# A minibinder for a Chloroflexota response regulator

A phenylalanine at the start of a helix marks the binding site on this target, a response regulator transcription factor from a Chloroflexota bacterium. Nearby, another helix presents a second phenylalanine among aliphatic and acidic side chains.

The target sequence, which may be one domain of the protein: MGRVKDHHAAVRSRAGPVRVLIVEDVADLRDFYAILLREEGYECACATDGSDALRWLSWDPDVILLDLMMPVMDGYEFYARFRDLPGEHPPVIVVSAVAPRRTELPGVHATLPKPFEFTQLLHRVAAATHAAAAS

The starting design, a minibinder of 93 residues: GLTPLARLEHANFILDLYEAPDGSYVVAVTLRVPEGASSEEKLERIAEDLAEAKLAREGRAVDTDVVEVSLERGRLNEDIATPTFTFTFRRLD

Folding the sequences together gives this model.
Amino acid sequence: MGRVKDHHAAVRSRAGPVRVLIVEDVADLRDFYAILLREEGYECACATDGSDALRWLSWDPDVILLDLMMPVMDGYEFYARFRDLPGEHPPVIVVSAVAPRRTELPGVHATLPKPFEFTQLLHRVAAATHAAAAS
Amino acid sequence: GLTPLARLEHANFILDLYEAPDGSYVVAVTLRVPEGASSEEKLERIAEDLAEAKLAREGRAVDTDVVEVSLERGRLNEDIATPTFTFTFRRLD
């Protein structure tokens, strides 16, 4: 008898490093995040705003780092659209200078206030990939 | 002396870009990290990558084979180290 129903959504079946989508409009800060994460063995893609981030979802990221204050499409609007998509959703870590309203980001994995220590960033990303694997 | 070209300041790092009299670029990267959290070799790689990324965004073509690197160790307190890595790059433009 096979299993009845399993949580397969969080299990990575793809070979290669964990994929982190970085959504940040400030170019130097985007580079900083990518450099930190790549040094830890993550594969990174960078999006400059929420619209760009929506396009990058086809890359199948395992974790999303999301800044809230961006031009064109901000992080709140991105998250709302992201949550409405069918299927499984990778965990989202919000990075923000201002504490977000809880009602606007239901189900976000964690919030990391700016400024932050980059070891805190690495901790949050690692925890998110662990949580995704467990669910 | 060194001619300042750019400065990038973040809570976790400061980057200063200079032009040297011989036309090379000098980039000083100061990191703010928990004491002992990462090896100096790892911190140097992060600092060099930051320097190269900034040079690229400034449109400054360089030979990525660094001519010279130095480390000045520092601290804010017992918990936070502030190493400064200074890189010299030969310009290609």
């Amino acid at each position: 008898m096979g299993r009845v129903k399993d949580h397969h959504a969080a299990v990575r079946s793809r070979a290669g490093p964990v994929r982190v989508l970085i959504v940040e409009d400030v170019a130097d800060l985007r580079d900083f995040y990518a450099i930190l994460l790549r040094e830890e063995g993550y594969e990174c893609a960078c999006a400059t705003d929420g619209s760009d981030a929506l396009r990058w979802l086809s890359w199948d990221p395992d974790v999303i780092l999301l800044d809230l204050m961006m031009p064109v499409m901000d992080g709140y609007e991105f998250y709302a659209r992201f949550r409405d998509l069918p299927g499984e959703h990778p965990p989202v870590i919000v990075v923000s200078a201002v504490a977000p309203r809880r009602t606007e980001l239901p189900g976000v994995h964690a919030t990391l206030p700016k400024p932050f220590e980059f070891t805190q960033l690495l901790h949050r990303v690692a925890a998110a990939t662990h949580a995704a694997a467990a669910s | 002396g060194l001619t300042p070209l750019a400065r990038l300041e973040h809570a976790n790092f400061i980057l200063d870009l200079y032009e040297a009299p011989d036309g090379s670029y000098v980039v000083a990267v100061t990191l703010r990290v928990p004491e002992g959290a990462s090896s100096e070799e790892k911190l140097e790689r992060i600092a060099e990558d930051l320097a190269e990324a900034k040079l690229a965004r400034e449109g400054r073509a360089v030979d990525t084979d660094v001519v010279e690197v130095s480390l000045e160790r520092g601290r804010l307190n017992e918990d936070i180290a502030t190493p400064t890595f200074t890189f010299t790059f030969r310009r290609l433009d």

The first phenylalanine is target Phe118, which meets the binder's loops. The second, Phe32, lies on a helix with Asp28 and Asp31 toward one end and Glu39 and Glu40 toward the other, and the binder's first helix runs alongside it. All structures here are computed, and each change in binding reflects how a structure prediction model rates the interface, with nothing measured. Each mutant is made from, and compared with, the best design so far, called the working design.

1. His10Leu, Asn12Asp and Ser38Met together increase predicted affinity. Leu10 keeps the histidine's contact with target Leu29. Asp12 stays against target Phe32 and Phe118 but loses a hydrogen bond to the Phe116 backbone. Met38 reaches target Phe118 from a loop position where serine had no lasting partner. Extra nonpolar contact may explain the gain, though no mutation is tested alone. All three enter the working design.

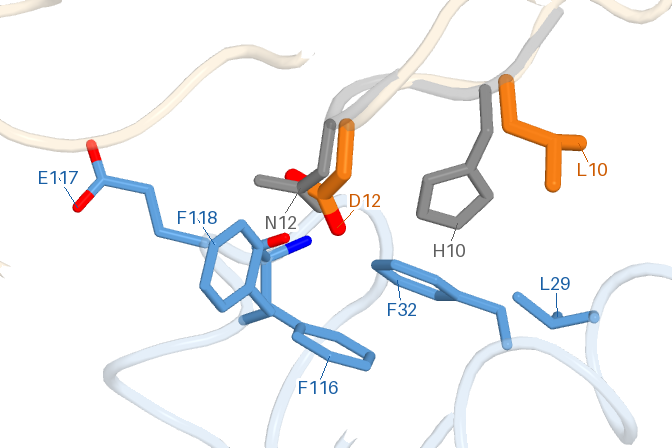
Asn12Asp and His10Leu, with old side chains in gray, new ones in orange, and target Leu29, Phe32, Phe116, Glu117 and Phe118 in blue. Here and below, any dashes link polar atoms that lie close in one sampled model; the description keeps to bonds found in a majority of the models.

2. Val33Gly weakens predicted binding. The loop valine rested on target Phe118, and glycine has no side chain to take its place. The binder also shifts, drawing its Asp12 and Phe13 away from target Phe32, so the cost may extend beyond the loop. Val33 stays.

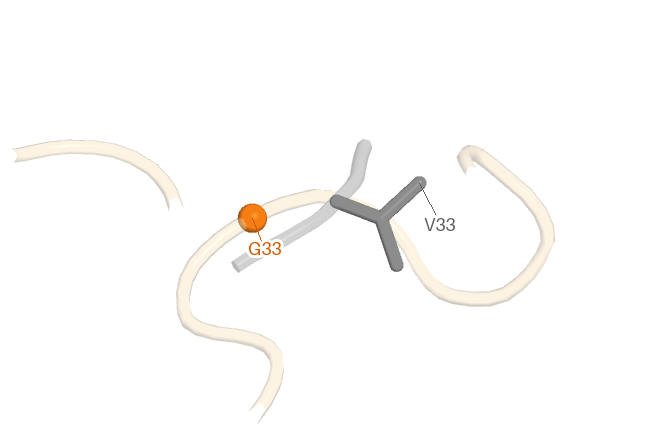
Val33Gly, with the old binder superimposed on the new pose and no target residue near enough to draw.

3. Ala47Gly leaves predicted affinity about the same. Neither residue at this position in the first helix makes a lasting contact with the target, which probably explains why the methyl group can be spared. The working design is unchanged.

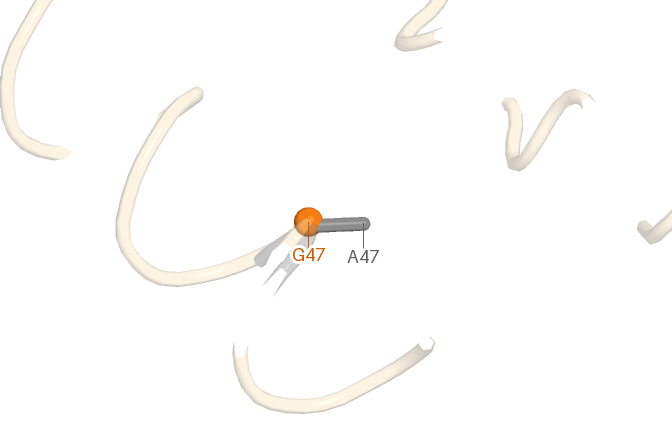
Ala47Gly, with no target residue near enough to draw.

4. Met38Leu is expected to hurt. Leucine loses the methionine's contact with target Phe118, and the binder moves so that its Asp12 and Phe13 leave target Phe32. Both side chains are nonpolar, so the longer, unbranched shape of methionine may be what matters. Met38 is retained.

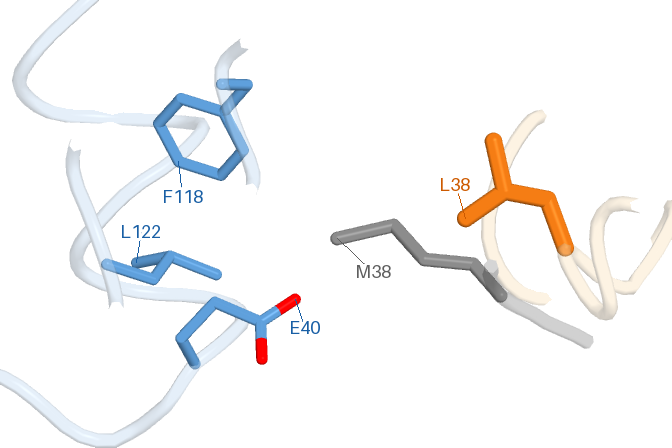
Met38Leu, with target Glu40, Phe118 and Leu122.

5. Asp12Thr makes little difference to predicted binding. Threonine lies against target Phe32 and Phe118 as aspartate did, although binder Val33 loses touch with Phe118. A negative charge seems unnecessary beside these rings, but the mutation is not adopted.

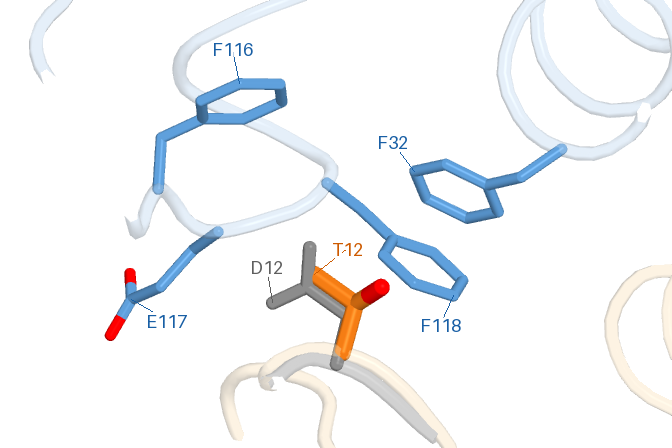
Asp12Thr, with target Phe32, Phe116, Glu117 and Phe118.

6. With Leu10Phe, predicted affinity decreases. This strand position gives up target Leu29 for Tyr33, Leu36, Phe116 and Phe118, while the binder shifts and its Asp12 and Phe13 lose target Phe32. The ring apparently finds its new partners at the expense of the existing fit. Leu10 stays.

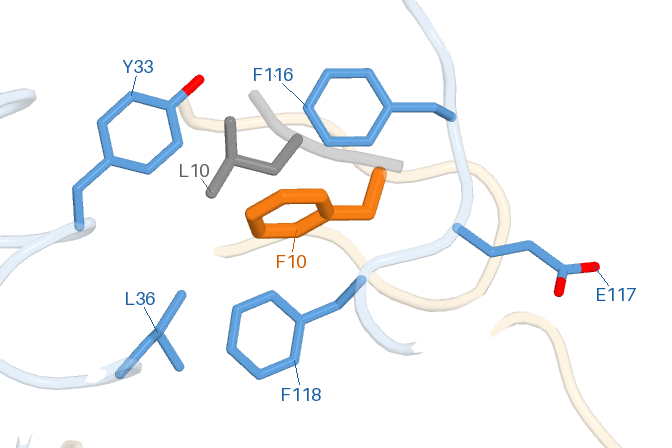
Leu10Phe, with the old binder superimposed on the new pose, beside target Tyr33, Leu36, Phe116 and Phe118.

7. Leu10Trp, Met38Tyr and Ile80Glu make predicted binding much weaker. Trp10 keeps target Leu29 and extends to Lys114 and Pro115, but Tyr38 only grazes target Phe118, where methionine sat firmly. Glu80 puts a negative charge near target Glu117, which isoleucine merely brushed. Binder Arg32 gains a salt bridge to that glutamate, while Asp12 loses target Phe32. Bulk and repulsion could both contribute, and the mutant is dropped.

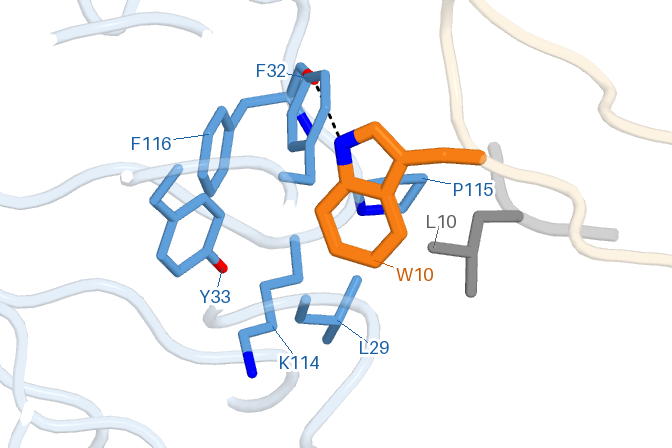
Leu10Trp, with target Leu29, Phe32, Tyr33, Lys114, Pro115 and Phe116.

8. Asp12Glu, Arg45Glu and Asp49Glu are together expected to hurt. Glu12 trades target Phe118 for Leu29 while keeping Phe32. Position 45 exchanges its salt bridge with target Glu39 for a like-charge encounter, and Glu49 remains near the same acid. Binder Lys42 and Ile46 also lose contact with Glu39. The charge reversal is a plausible cause, though it is not isolated, and none of the three is kept.

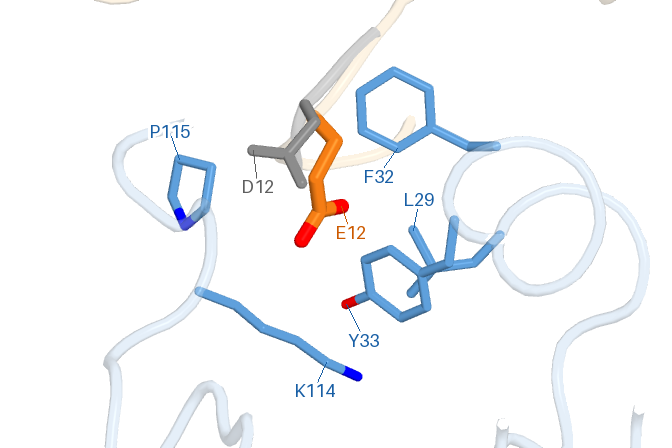
Asp12Glu, with the old binder superimposed on the new pose, beside target Leu29, Phe32, Tyr33, Lys114 and Pro115.

9. Predicted affinity falls sharply with Leu43Val, Arg57Leu and Ile80Trp. Arg57 lay against target Ala27 and paired with Asp31, despite the nearby positive charge of target Arg30, whereas Leu43 and Ile80 only skimmed the target. Leucine cannot form that salt bridge, but the mutant cannot be placed reliably on the target, so the cause remains uncertain. It is set aside.

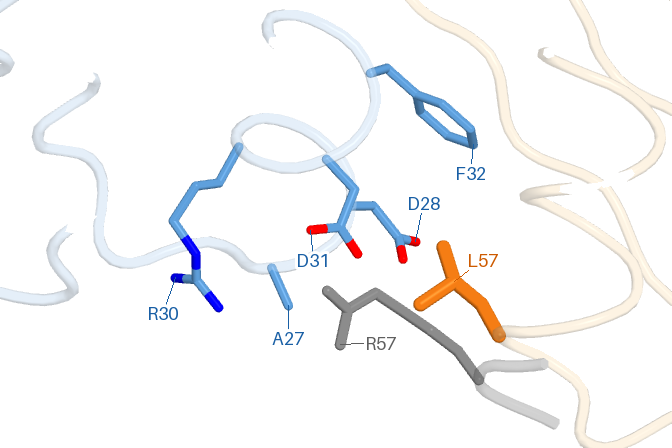
Arg57Leu, with target Ala27, Asp28, Arg30, Asp31 and Phe32.

10. Leu43Arg gives weaker predicted binding. The helix leucine made glancing contact with target Phe118, and arginine finds no lasting partner. A charge may be unwelcome near this nonpolar patch, but the contacts alone explain little. Leu43 remains.

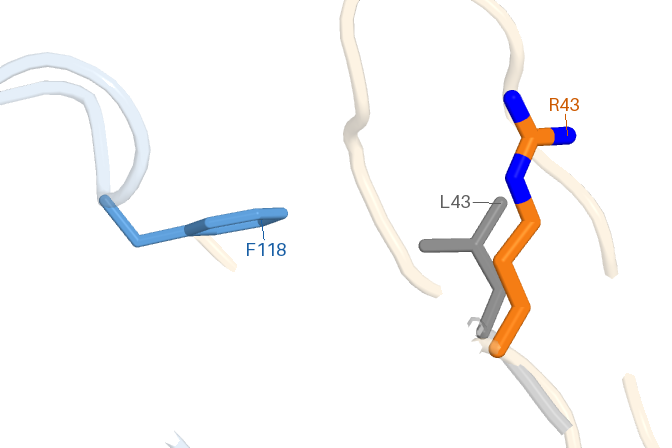
Leu43Arg, with target Phe118.

11. Asp12Ala is expected neither to help nor to hurt. Even a methyl group preserves the contacts with target Phe32 and Phe118. Taken with the threonine result, this suggests that the position accepts small side chains of varied polarity. The working design keeps Asp12.

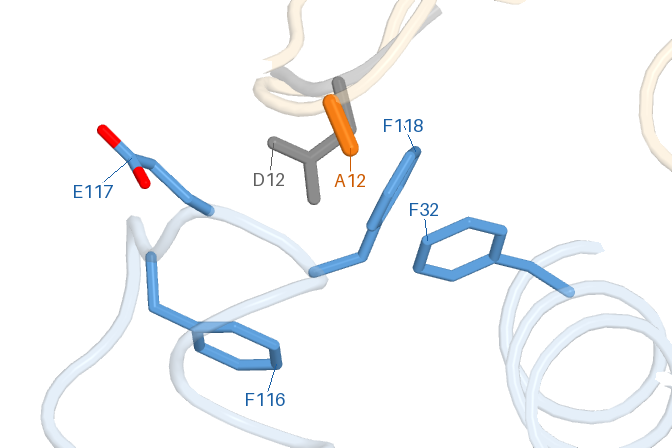
Asp12Ala, with target Phe32, Phe116, Glu117 and Phe118.

12. Arg45Asn, Ala53Glu and Lys54Glu greatly decrease predicted affinity. Arg45 and Lys54 formed salt bridges with target Glu39 and Asp28, respectively, and Ala53 sat against target Asp31. No dependable arrangement of the mutant complex emerges. Removing positive charges and adding negative ones opposite an acidic helix probably turns attraction into repulsion, and the mutations are discarded.

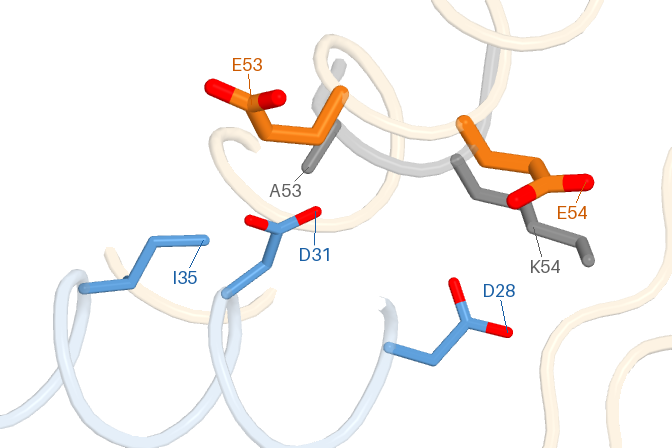
Ala53Glu and Lys54Glu, with target Asp28, Asp31 and Ile35.

13. Met38Gln lowers predicted affinity. Glutamine still reaches target Phe118, and binder Pro34 gains a contact with target Glu117. Reach alone therefore seems insufficient: a polar amide is probably a poorer partner for the ring than the thioether of methionine. Met38 stays.

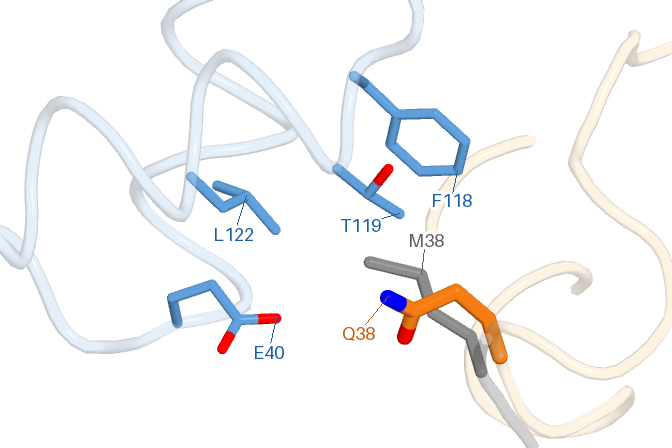
Met38Gln, with target Glu40, Phe118, Thr119 and Leu122.

14. Lys42Glu, Leu43Ser and Arg45Phe are expected to hurt badly. Lys42 paired with target Glu40 and Arg45 with target Glu39, while Leu43 lay at the edge of target Phe118. The mutant's position is too uncertain to assign new contacts, but losing both cations and adding an acid here is a likely burden. The working design stands.

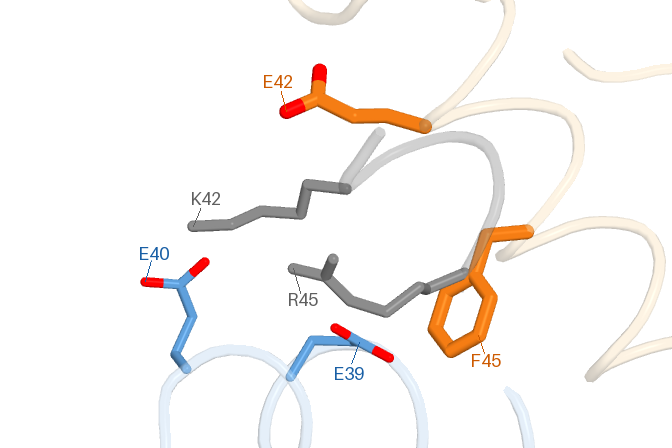
Lys42Glu and Arg45Phe, with target Glu39 and Glu40.

15. With Leu31Val, predicted binding is stronger. The leucine, on the binder's third strand, had no lasting target contact, and valine only brushes target Phe118. Elsewhere, binder Leu10 gains target Phe32, Phe13 gains target Phe118, and Asp12 exchanges target Phe32 for Glu117. The smaller side chain may act indirectly, letting these residues settle around the two rings. Val31 joins the working design.

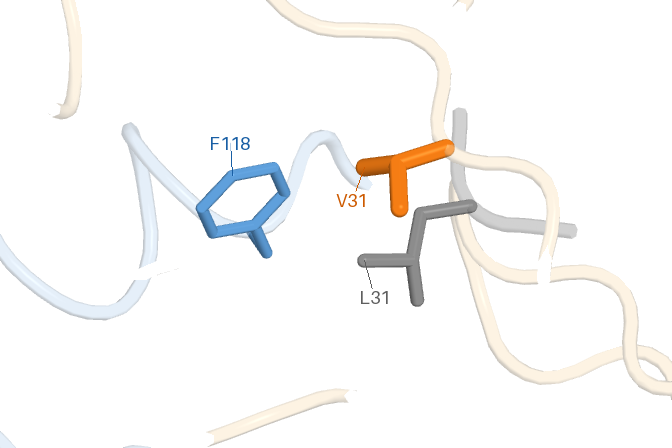
Leu31Val, with target Phe118.

16. Asp49Glu has no clear effect on predicted affinity. Both acids lie against target Ile35, and the longer one brings its charge close to target Glu39. That approach seems tolerable, perhaps because the side chain is flexible, but Asp49 is retained.

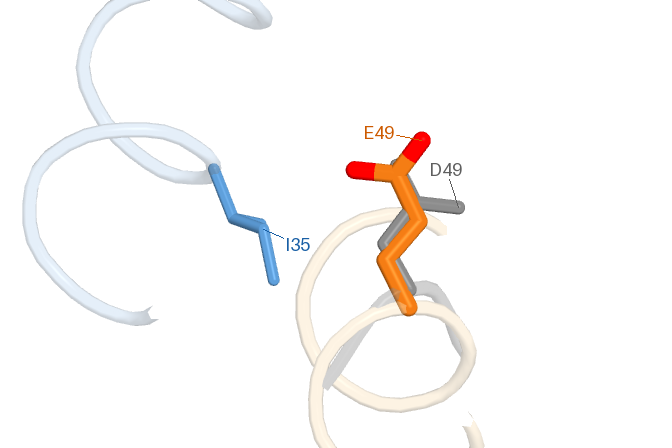
Asp49Glu, with target Ile35.

17. Predicted binding is far weaker with Leu10Val, Phe13Met and Lys54Glu. Val10 keeps target Leu29 and Phe32 but loses Asp28, and Met13 keeps target Phe32 and Phe118 but loses Leu36. Glu54 forfeits the salt bridge to target Asp28, while binder Ile46 and Ala53 part from target Leu36 and Asp31, respectively. Thinner packing and reversed charge cannot be separated here, and none of the mutations is carried forward.

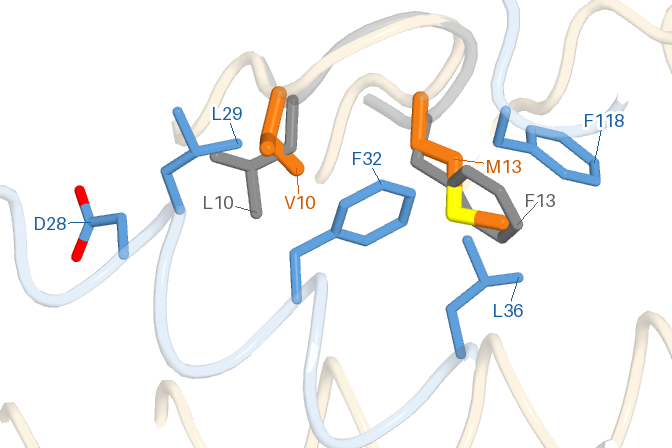
Leu10Val and Phe13Met, with target Asp28, Leu29, Phe32, Leu36 and Phe118.

18. Val33Trp leaves predicted binding roughly level. Despite its size, tryptophan touches target Phe118 more lightly than valine did, and binder Ile46 loses target Leu36. Set beside the glycine result, this suggests that the loop benefits from a side chain here but gains nothing from extra bulk. Val33 stays.

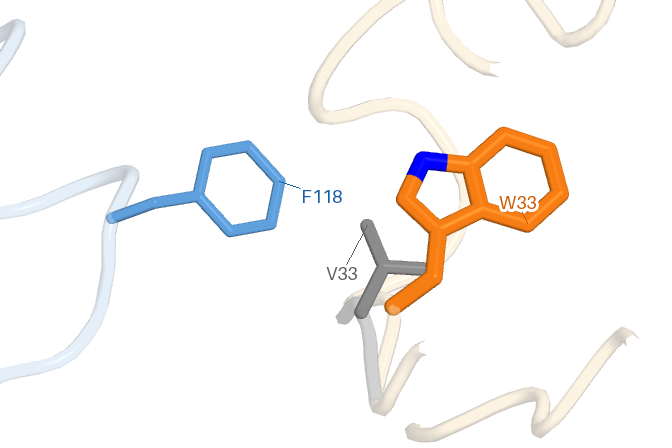
Val33Trp, with target Phe118.

19. Leu50Pro causes a large decrease in predicted affinity. Proline still meets target Phe32 and Ile35, and binder Val31 closes on target Phe118, so lost partners do not explain it. Proline is smaller and lacks the backbone amide hydrogen that a helix uses, so it may cover the patch less well and strain the binder's helix. Leu50 is kept.

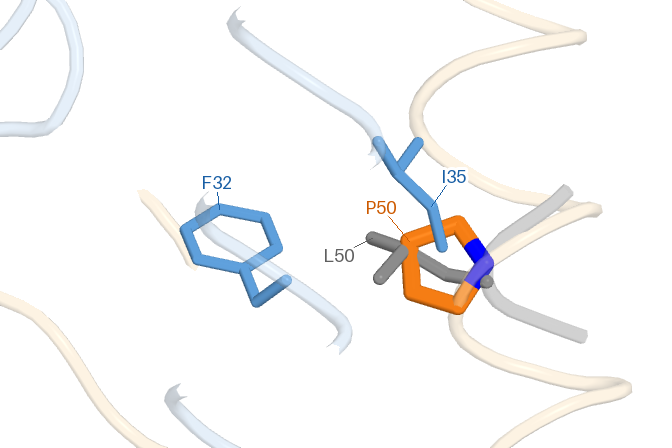
Leu50Pro, with target Phe32 and Ile35.

The best design overall is mutant 15, which carries His10Leu, Asn12Asp, Leu31Val and Ser38Met. Its predicted binding is much stronger than that of the starting design, and its interface is modelled with confidence.

Its sequence: GLTPLARLELADFILDLYEAPDGSYVVAVTVRVPEGAMSEEKLERIAEDLAEAKLAREGRAVDTDVVEVSLERGRLNEDIATPTFTFTFRRLD

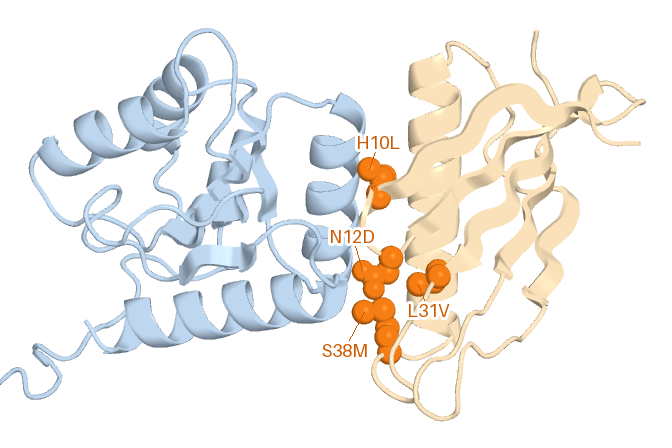
The whole final complex, with the target in pale blue, the binder in pale orange, and side chains that differ from the start as orange spheres.

Against this target, the predictions favor well-fitted nonpolar cover for Phe32 and Phe118. Binder Leu10, Phe13 and Leu50 supply it at Phe32, and Phe13, Val33 and Met38 at Phe118, while Ile46 covers target Ile35 and Leu36. Position 38 does best with a long, flexible, nonpolar side chain, position 31 prefers valine to leucine, and position 12 accepts several small residues.

They also favor positive charges along the target's acidic helix, with binder Lys42, Arg45, Lys54 and Arg57 facing Glu40, Glu39, Asp28 and Asp31, respectively, although that evidence comes only from combined mutations. The changes to avoid are removal or reversal of those charges, a large aromatic ring at position 10, glycine at 33, leucine or glutamine at 38, arginine at 43, and proline at 50 in the contacting helix.